# Mutating a helical minibinder against a transcriptional regulator

Target, a transcriptional regulator or one domain of it: MQETVQKKIISLCGSQSELARRLGKNSQTVSVWFRTQVASTEVLNACRVLDWQVTPHELRPDLYPNLTDGLPQQETAHAHNQP

Starting binder, 94 residues: MPMTREERRRRRERLIEILARLGRVIVRLERIAFQLRQAADRNARRAAAGEGPGEASAAIRRIARRLERIARRLKRHEDAFTAAYIELDRVDND

Here is the predicted structure of the unmutated complex.
Amino acid sequence: MQETVQKKIISLCGSQSELARRLGKNSQTVSVWFRTQVASTEVLNACRVLDWQVTPHELRPDLYPNLTDGLPQQETAHAHNQP
Amino acid sequence: MPMTREERRRRRERLIEILARLGRVIVRLERIAFQLRQAADRNARRAAAGEGPGEASAAIRRIARRLERIARRLKRHEDAFTAAYIELDRVDND
Repeated sequence: MQETVQKKIISLCGSQSELARRLGKNSQTVSVWFRTQVASTEVLNACRVLDWQVTPHELRPDLYPNLTDGLPQQETAHAHNQP
Repeated sequence: MPMTREERRRRRERLIEILARLGRVIVRLERIAFQLRQAADRNARRAAAGEGPGEASAAIRRIARRLERIARRLKRHEDAFTAAYIELDRVDND
């Protein structure tokens, strides 16, 4: 995982252990991700628990090469209660 | 004949390569399946407007479901390889 992304995640949730708690994973698993890569099956889950402040492209640009890949559907924001 | 630290390190390196390739295949299959479902929806709308048979939509959706099943099977393999990596890492860094 790129160092800039690691720092961004820590600034958003406080620690690797807190990210692990949000995901229901062992802190050792998240520690391994920081040294290597987030598992493909957990990329979207990790983005979700970080309120999409880290994107799938930022976590795994090899899997999500475009900046908006994997983001929640952005259609019809006017049809929802939120803006 | 337990593995040495060096053998565990080499195995971990191979697992990362496998996981990178597997992740690319999984995400691609999911994208193709999504695109096929969108195409099936477009074809169904044309058939409702009398611009062709609806049978193509069913065939397209069947292919998408098959790709999704393959992707789910590959995700289970990705989980197993990830667990293997974590265990090797735990031995060396516990």

The target site combines a helical stretch (Gln28, Thr29, Val32, Trp33, Arg35) with loop residues, including Thr36, Gln37, Ala39 to Thr41, Arg60 and Asp62 to Tyr64. Every structure and every effect on binding described here comes from computation, with nothing measured.

Each design mutates the template, meaning the best design so far. The first template is the starting binder, which has two main helices and cannot be placed on the target with confidence.

## Design 1: Arg31→Val + Arg90→Tyr

The binder gives up an arginine on each helix, neither with known contacts. The pair ranks worse. The pose remains uncertain, and the two effects cannot be separated.

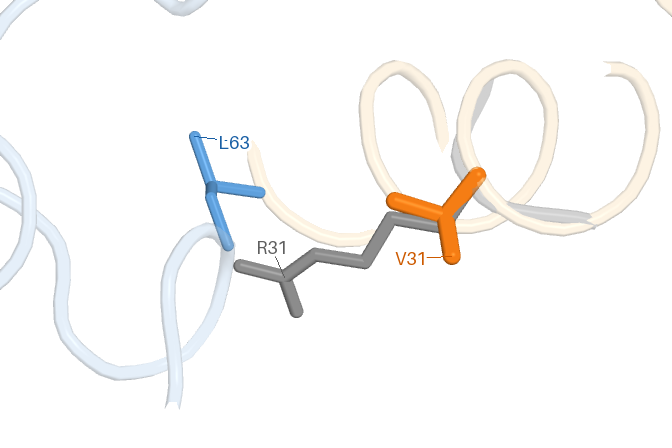
Arg31→Val near target Leu63, with the old binder laid onto the new pose; the old side chain is gray, the new one orange and the target blue. Throughout, dashed lines are the polar contacts of just the one model drawn; the text follows the consensus of the predictions, so the two can differ.

## Design 2: Val27→Tyr

A small hydrophobic residue on helix 1, with no assignable partner, becomes a large aromatic one. Predicted affinity is lower. The ring may be too bulky, but there is no reliable pose to check.

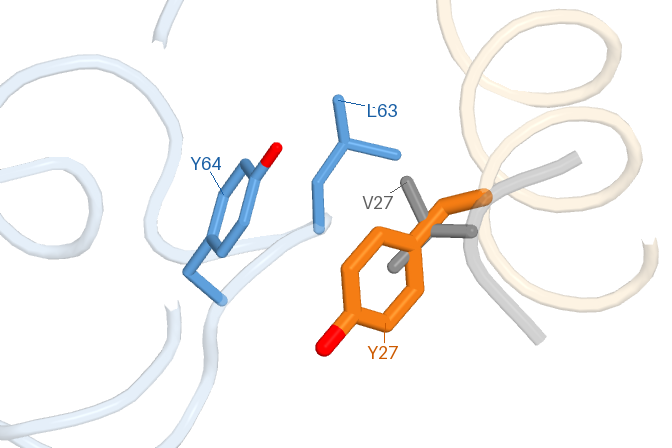
Val27→Tyr with target Leu63 and Tyr64.

## Design 3: Tyr85→Asn

On helix 2, a tyrosine whose contacts are unresolved gives way to a short amide. This is predicted to weaken binding. Placement stays doubtful, so lost packing surface is only a possible cause.

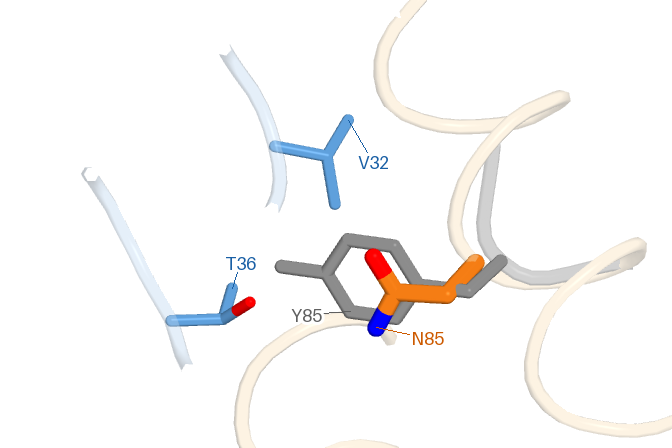
Tyr85→Asn beside target Val32 and Thr36.

## Design 4: Asp79→Thr

Asp79 on helix 2, also without a defined partner, becomes neutral and β-branched. The design ranks worse, with no trustworthy contacts to explain why.

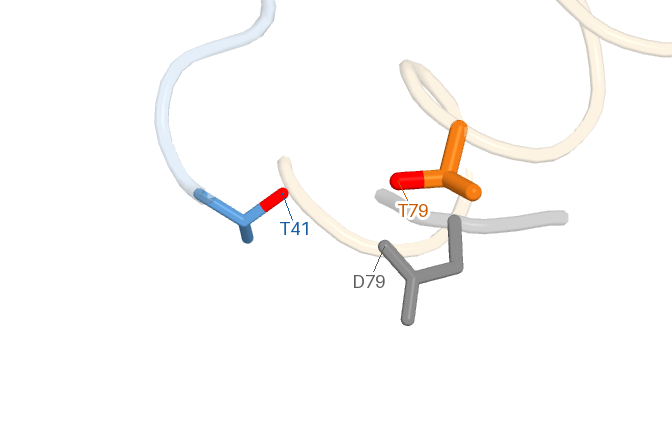
Asp79→Thr near target Thr41.

## Design 5: Asp79→Trp + Asp94→Tyr

Aromatic rings replace acids of unknown role on helix 2 and at the binder's C-terminus. Together they are predicted to be harmful. The binder still finds no settled position, and neither mutation can be blamed alone.

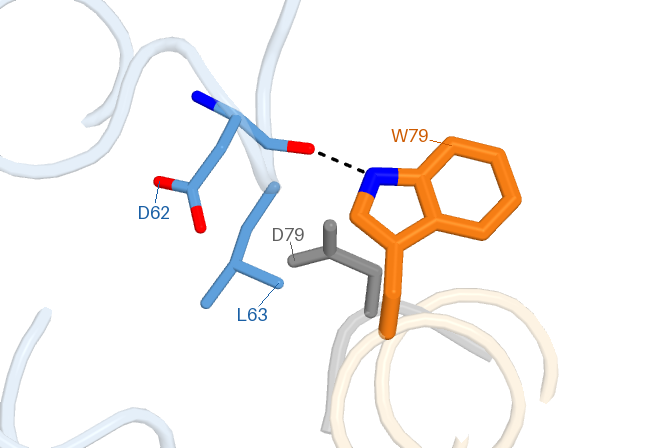
Asp79→Trp near target Asp62 and Leu63, with the old binder overlaid on the new pose.

## Design 6: Leu19→Met

Leu19 on helix 1, with no established contacts, becomes an unbranched hydrophobic residue. Predicted affinity is higher, and this design becomes the template. The binder can now be placed, with Met19 grazing target Gln37. Methionine's flexibility may ease the fit, though so faint a contact explains little.

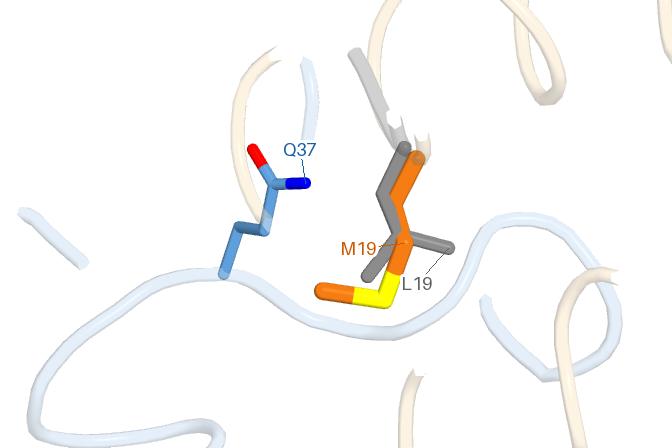
Leu19→Met beside target Gln37.

## Design 7: Glu55→Ala

Glu55 on helix 2 has no lasting contact with the target. Trimming it to alanine is predicted to be harmless, and the template stays. Alanine makes no steady contact either, suggesting a position outside the interface.

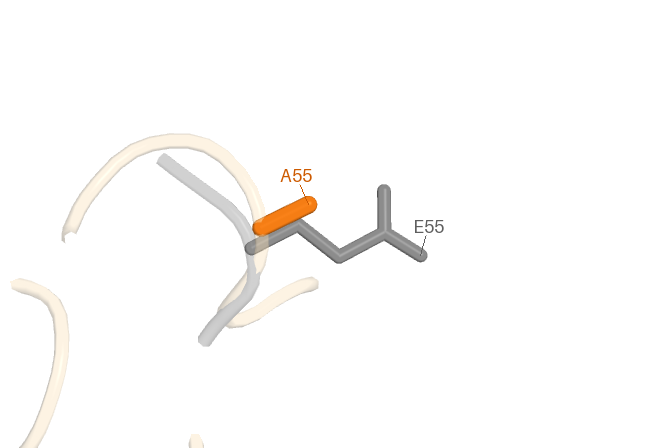
Glu55→Ala, with the old binder overlaid on the new pose and no target residue close enough to draw.

## Design 8: Arg31→Val

In the current template, Arg31 on helix 1 brushes target Leu63, Tyr64 and Asp69. With valine, the design ranks far worse and loses its reliable pose. Arginine's reach, or its attraction to Asp69, may matter more than those light contacts suggest, which would also fit design 1.

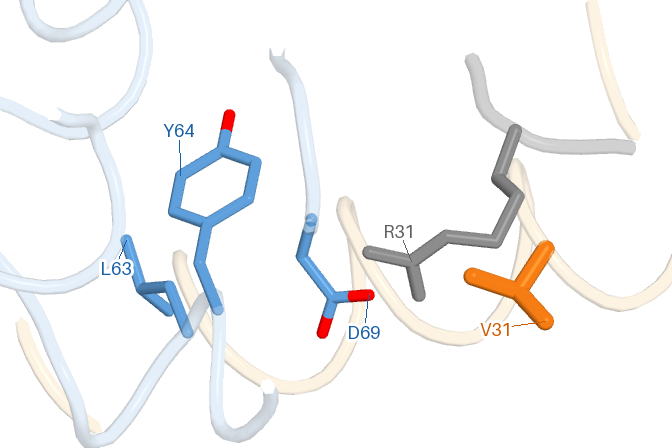
Arg31→Val with target Leu63, Tyr64 and Asp69.

## Design 9: Thr82→Glu

Thr82 on helix 2 only just reaches target Ala39. Glutamate is predicted to strengthen binding greatly, and joins Met19 in the template.

Glu82 hydrogen-bonds to target Trp33, while binder Glu78 loses its hydrogen bond to the backbone of target Thr41. The longer side chain probably brings an acceptor within reach of the indole NH, more than repaying that loss.

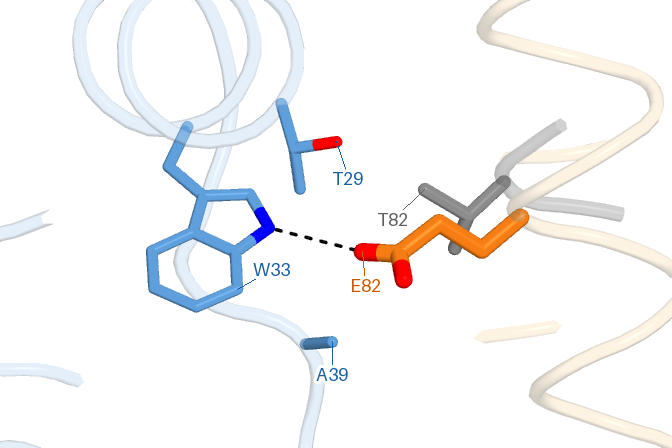
Thr82→Glu with target Thr29, Trp33 and Ala39.

## Design 10: Arg90→Gln

Arg90, late in helix 2, lightly touches target Gln28. Glutamine ranks about the same and is not kept. It packs against Gln28 and hydrogen-bonds to it, but binder Asp89 stops packing against target Val32, so gain and loss may cancel.

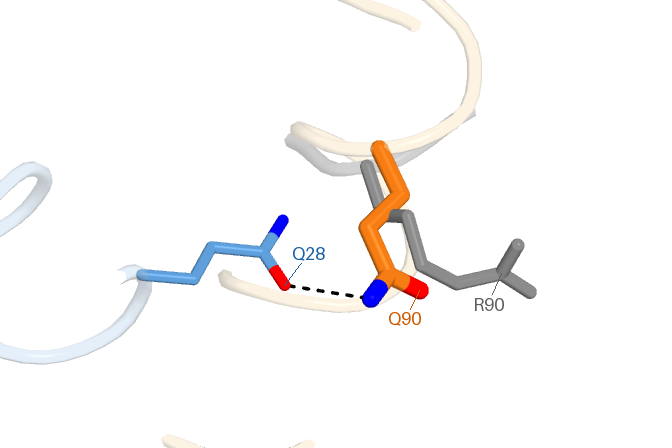
Arg90→Gln beside target Gln28.

## Design 11: Glu17→Gln

Glu17 on helix 1, which has no regular target partner, loses its charge. Predicted affinity is essentially unchanged, and the template stands. The amide also stays unengaged, so this charge seems unimportant.

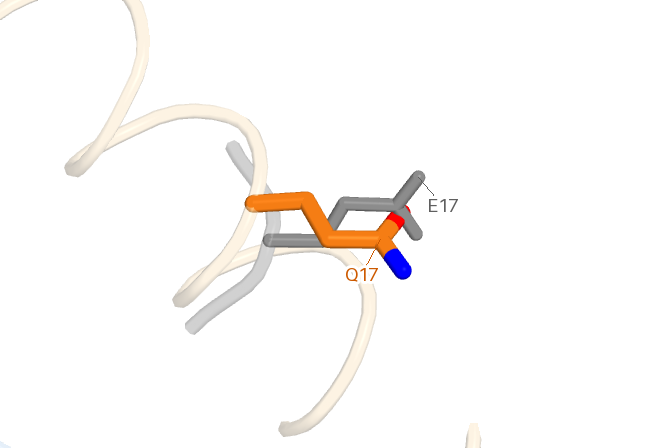
Glu17→Gln, with no target residue near enough to show.

## Design 12: Phe81→Tyr

Phe81 on helix 2 makes no persistent target contact. Adding a hydroxyl is predicted to be neutral, and phenylalanine stays. Tyr81 finds no partner either, perhaps because it faces a different way from its neighbour Glu82.

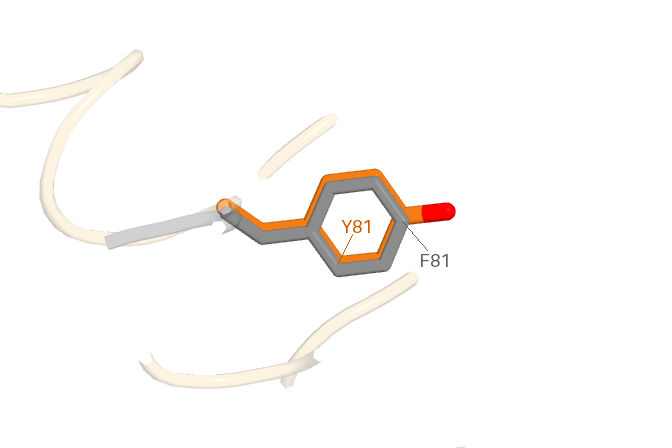
Phe81→Tyr, with no target residue in drawing range.

## Design 13: Asn93→Gln

Asn93 in the binder's tail skims target Arg35. The longer amide leaves the ranking about level, and the template is unchanged. Gln93 touches Arg35 just as lightly, so the extra reach appears to add nothing.

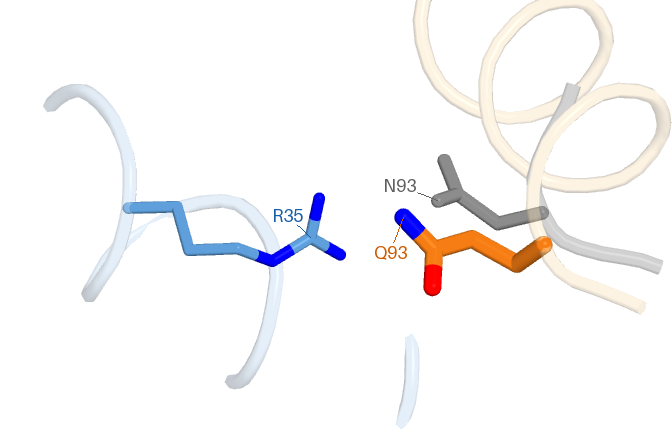
Asn93→Gln near target Arg35.

## Design 14: Met19→Arg

Met19, in glancing contact with target Gln37, becomes positively charged. The mutation is predicted to weaken binding. Arg19 brushes target Gln37 and Ala39, while binder Ile16 no longer packs against Gln37. Compared with both leucine and arginine, methionine may offer a better mix of flexibility and nonpolar character.

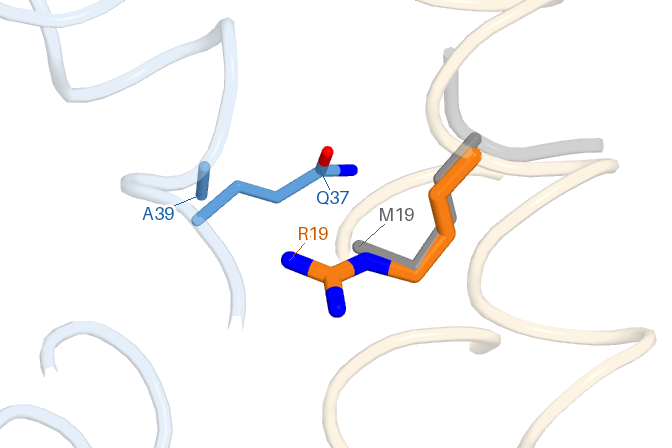
Met19→Arg with target Gln37 and Ala39.

## Design 15: Asp79→Ser

Binder Asp79 now hydrogen-bonds to target Thr41. Serine is predicted to be harmless, though it is not adopted. It holds no steady target contact, which suggests that the bond is dispensable.

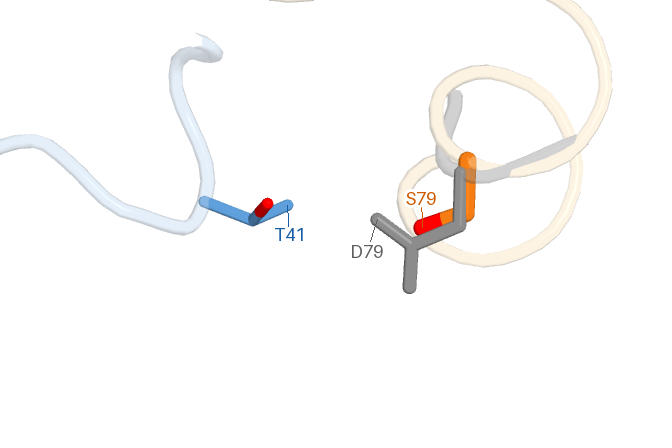
Asp79→Ser near target Thr41.

## Design 16: Glu78→Ile

Glu78 on helix 2 lies against target Ser40 and hydrogen-bonds to its side chain and backbone. With isoleucine, predicted affinity is far lower. Ile78 merely grazes target Ser40 and Thr41. Its hydrocarbon side chain cannot accept hydrogen bonds, which likely costs the binder an anchor on this loop.

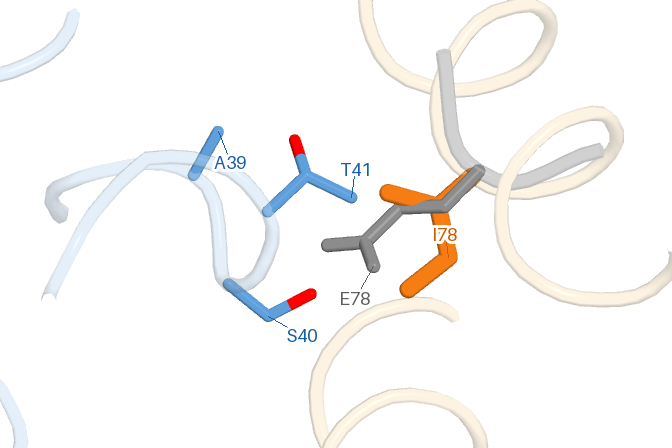
Glu78→Ile with target Ala39, Ser40 and Thr41.

## Design 17: Ala20→Asn + Asn93→Gln

Ala20 on helix 1 makes marginal contact with target Gln37, Arg60, Asp62 and Leu63, and binder Asn93 skims target Arg35. The pair ranks better, and both mutations enter the template.

Asn20 hydrogen-bonds to Gln37 and Arg60, while Gln93 still only skims Arg35. Binder Glu78 gains packing against target Thr41, and binder Ile16 loses it against target Thr36. Because Asn93→Gln alone is neutral in design 13, Asn20 probably supplies the gain, its amide engaging polar groups that a methyl cannot.

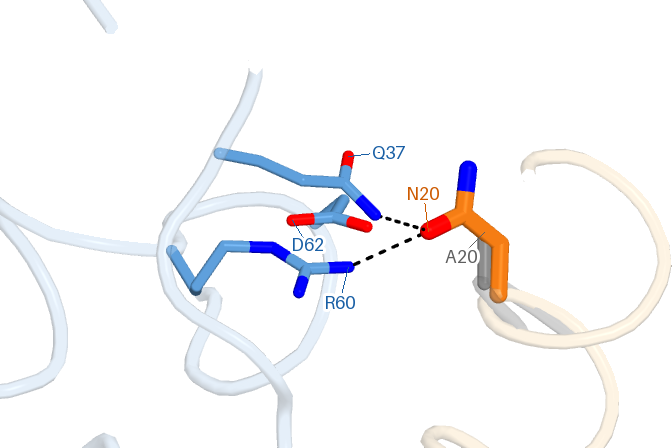
Ala20→Asn with target Gln37, Arg60 and Asp62.

## Design 18: Asp79→Glu

Asp79, hydrogen-bonded to target Thr41, grows by one methylene. The ranking hardly moves, and aspartate stays. Glu79 loses the bond and sits near the like charge of target Glu42. As with serine, the position seems tolerant, although threonine's cost in the starting binder remains unexplained.

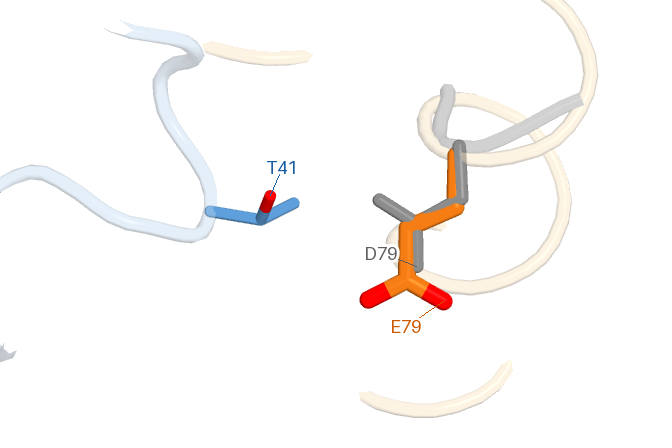
Asp79→Glu near target Thr41.

## Design 19: Gln38→Arg

Gln38 on helix 1 has slight contact with target Gln73. Arginine leaves predicted affinity about the same and is not carried forward. Its contact with Gln73 is equally slight, as might be expected at the rim of the site.

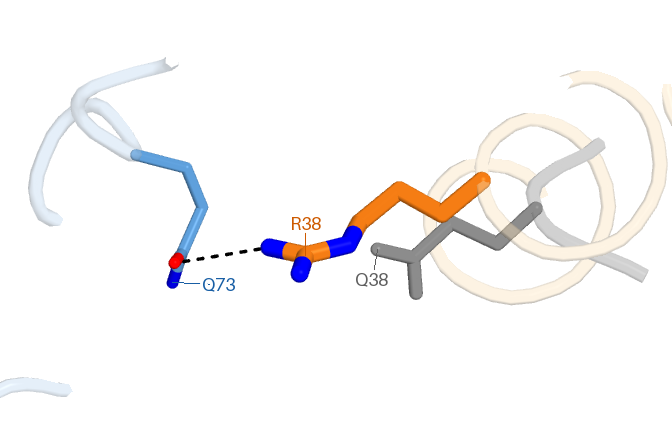
Gln38→Arg beside target Gln73.

## The final template

Design 17 is the best overall and ranks far better than the start, with a confidently predicted interface. It carries Leu19→Met + Ala20→Asn + Thr82→Glu + Asn93→Gln.

Final sequence: MPMTREERRRRRERLIEIMNRLGRVIVRLERIAFQLRQAADRNARRAAAGEGPGEASAAIRRIARRLERIARRLKRHEDAFEAAYIELDRVDQD

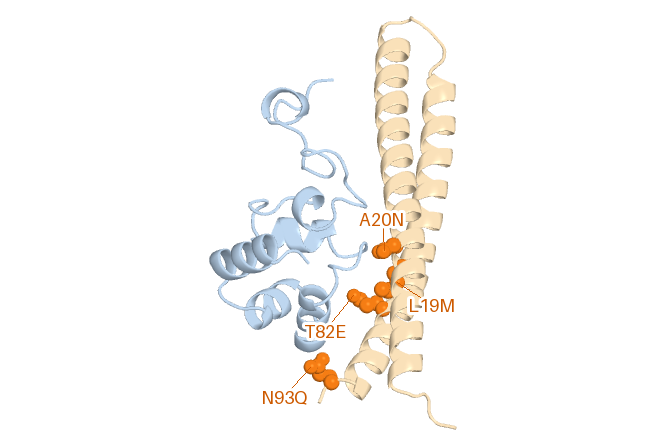
The whole final complex, with the target pale blue, the binder pale orange and side chains that differ from the start as orange spheres.

## What this target wants

The predictions favor well-placed hydrogen-bonding side chains: glutamate at binder position 82 for target Trp33, glutamate at 78 for target Ser40, and asparagine at 20 for target Gln37 and Arg60. Not every hydrogen bond pays, since losing one at position 79 or adding one at 90 changes little.

Modelled packing surrounds these polar contacts. On helix 2, Tyr85 covers target Val32 and Thr36, Ile86 meets target Gln28, Thr29 and Val32, and Lys75 rests on target Thr41. Binder Asp89 adds a salt bridge to target Arg35. On helix 1, Ile16, Arg24, Val27 and Arg45 lie against target Gln37, Leu63, Tyr64 and Pro83, respectively. Of these binder positions only 27 and 85 are tested, both in the starting binder, where the compact valine and the aromatic tyrosine are preferred.

The predictions also favor methionine at 19 and arginine at 31, despite their light contacts. They argue most strongly against swapping Glu78 or Arg31 for a branched hydrophobic residue, and also against arginine at 19. The changes tried at binder positions 17, 38, 55, 81 and 93 offer no predicted gain on their own.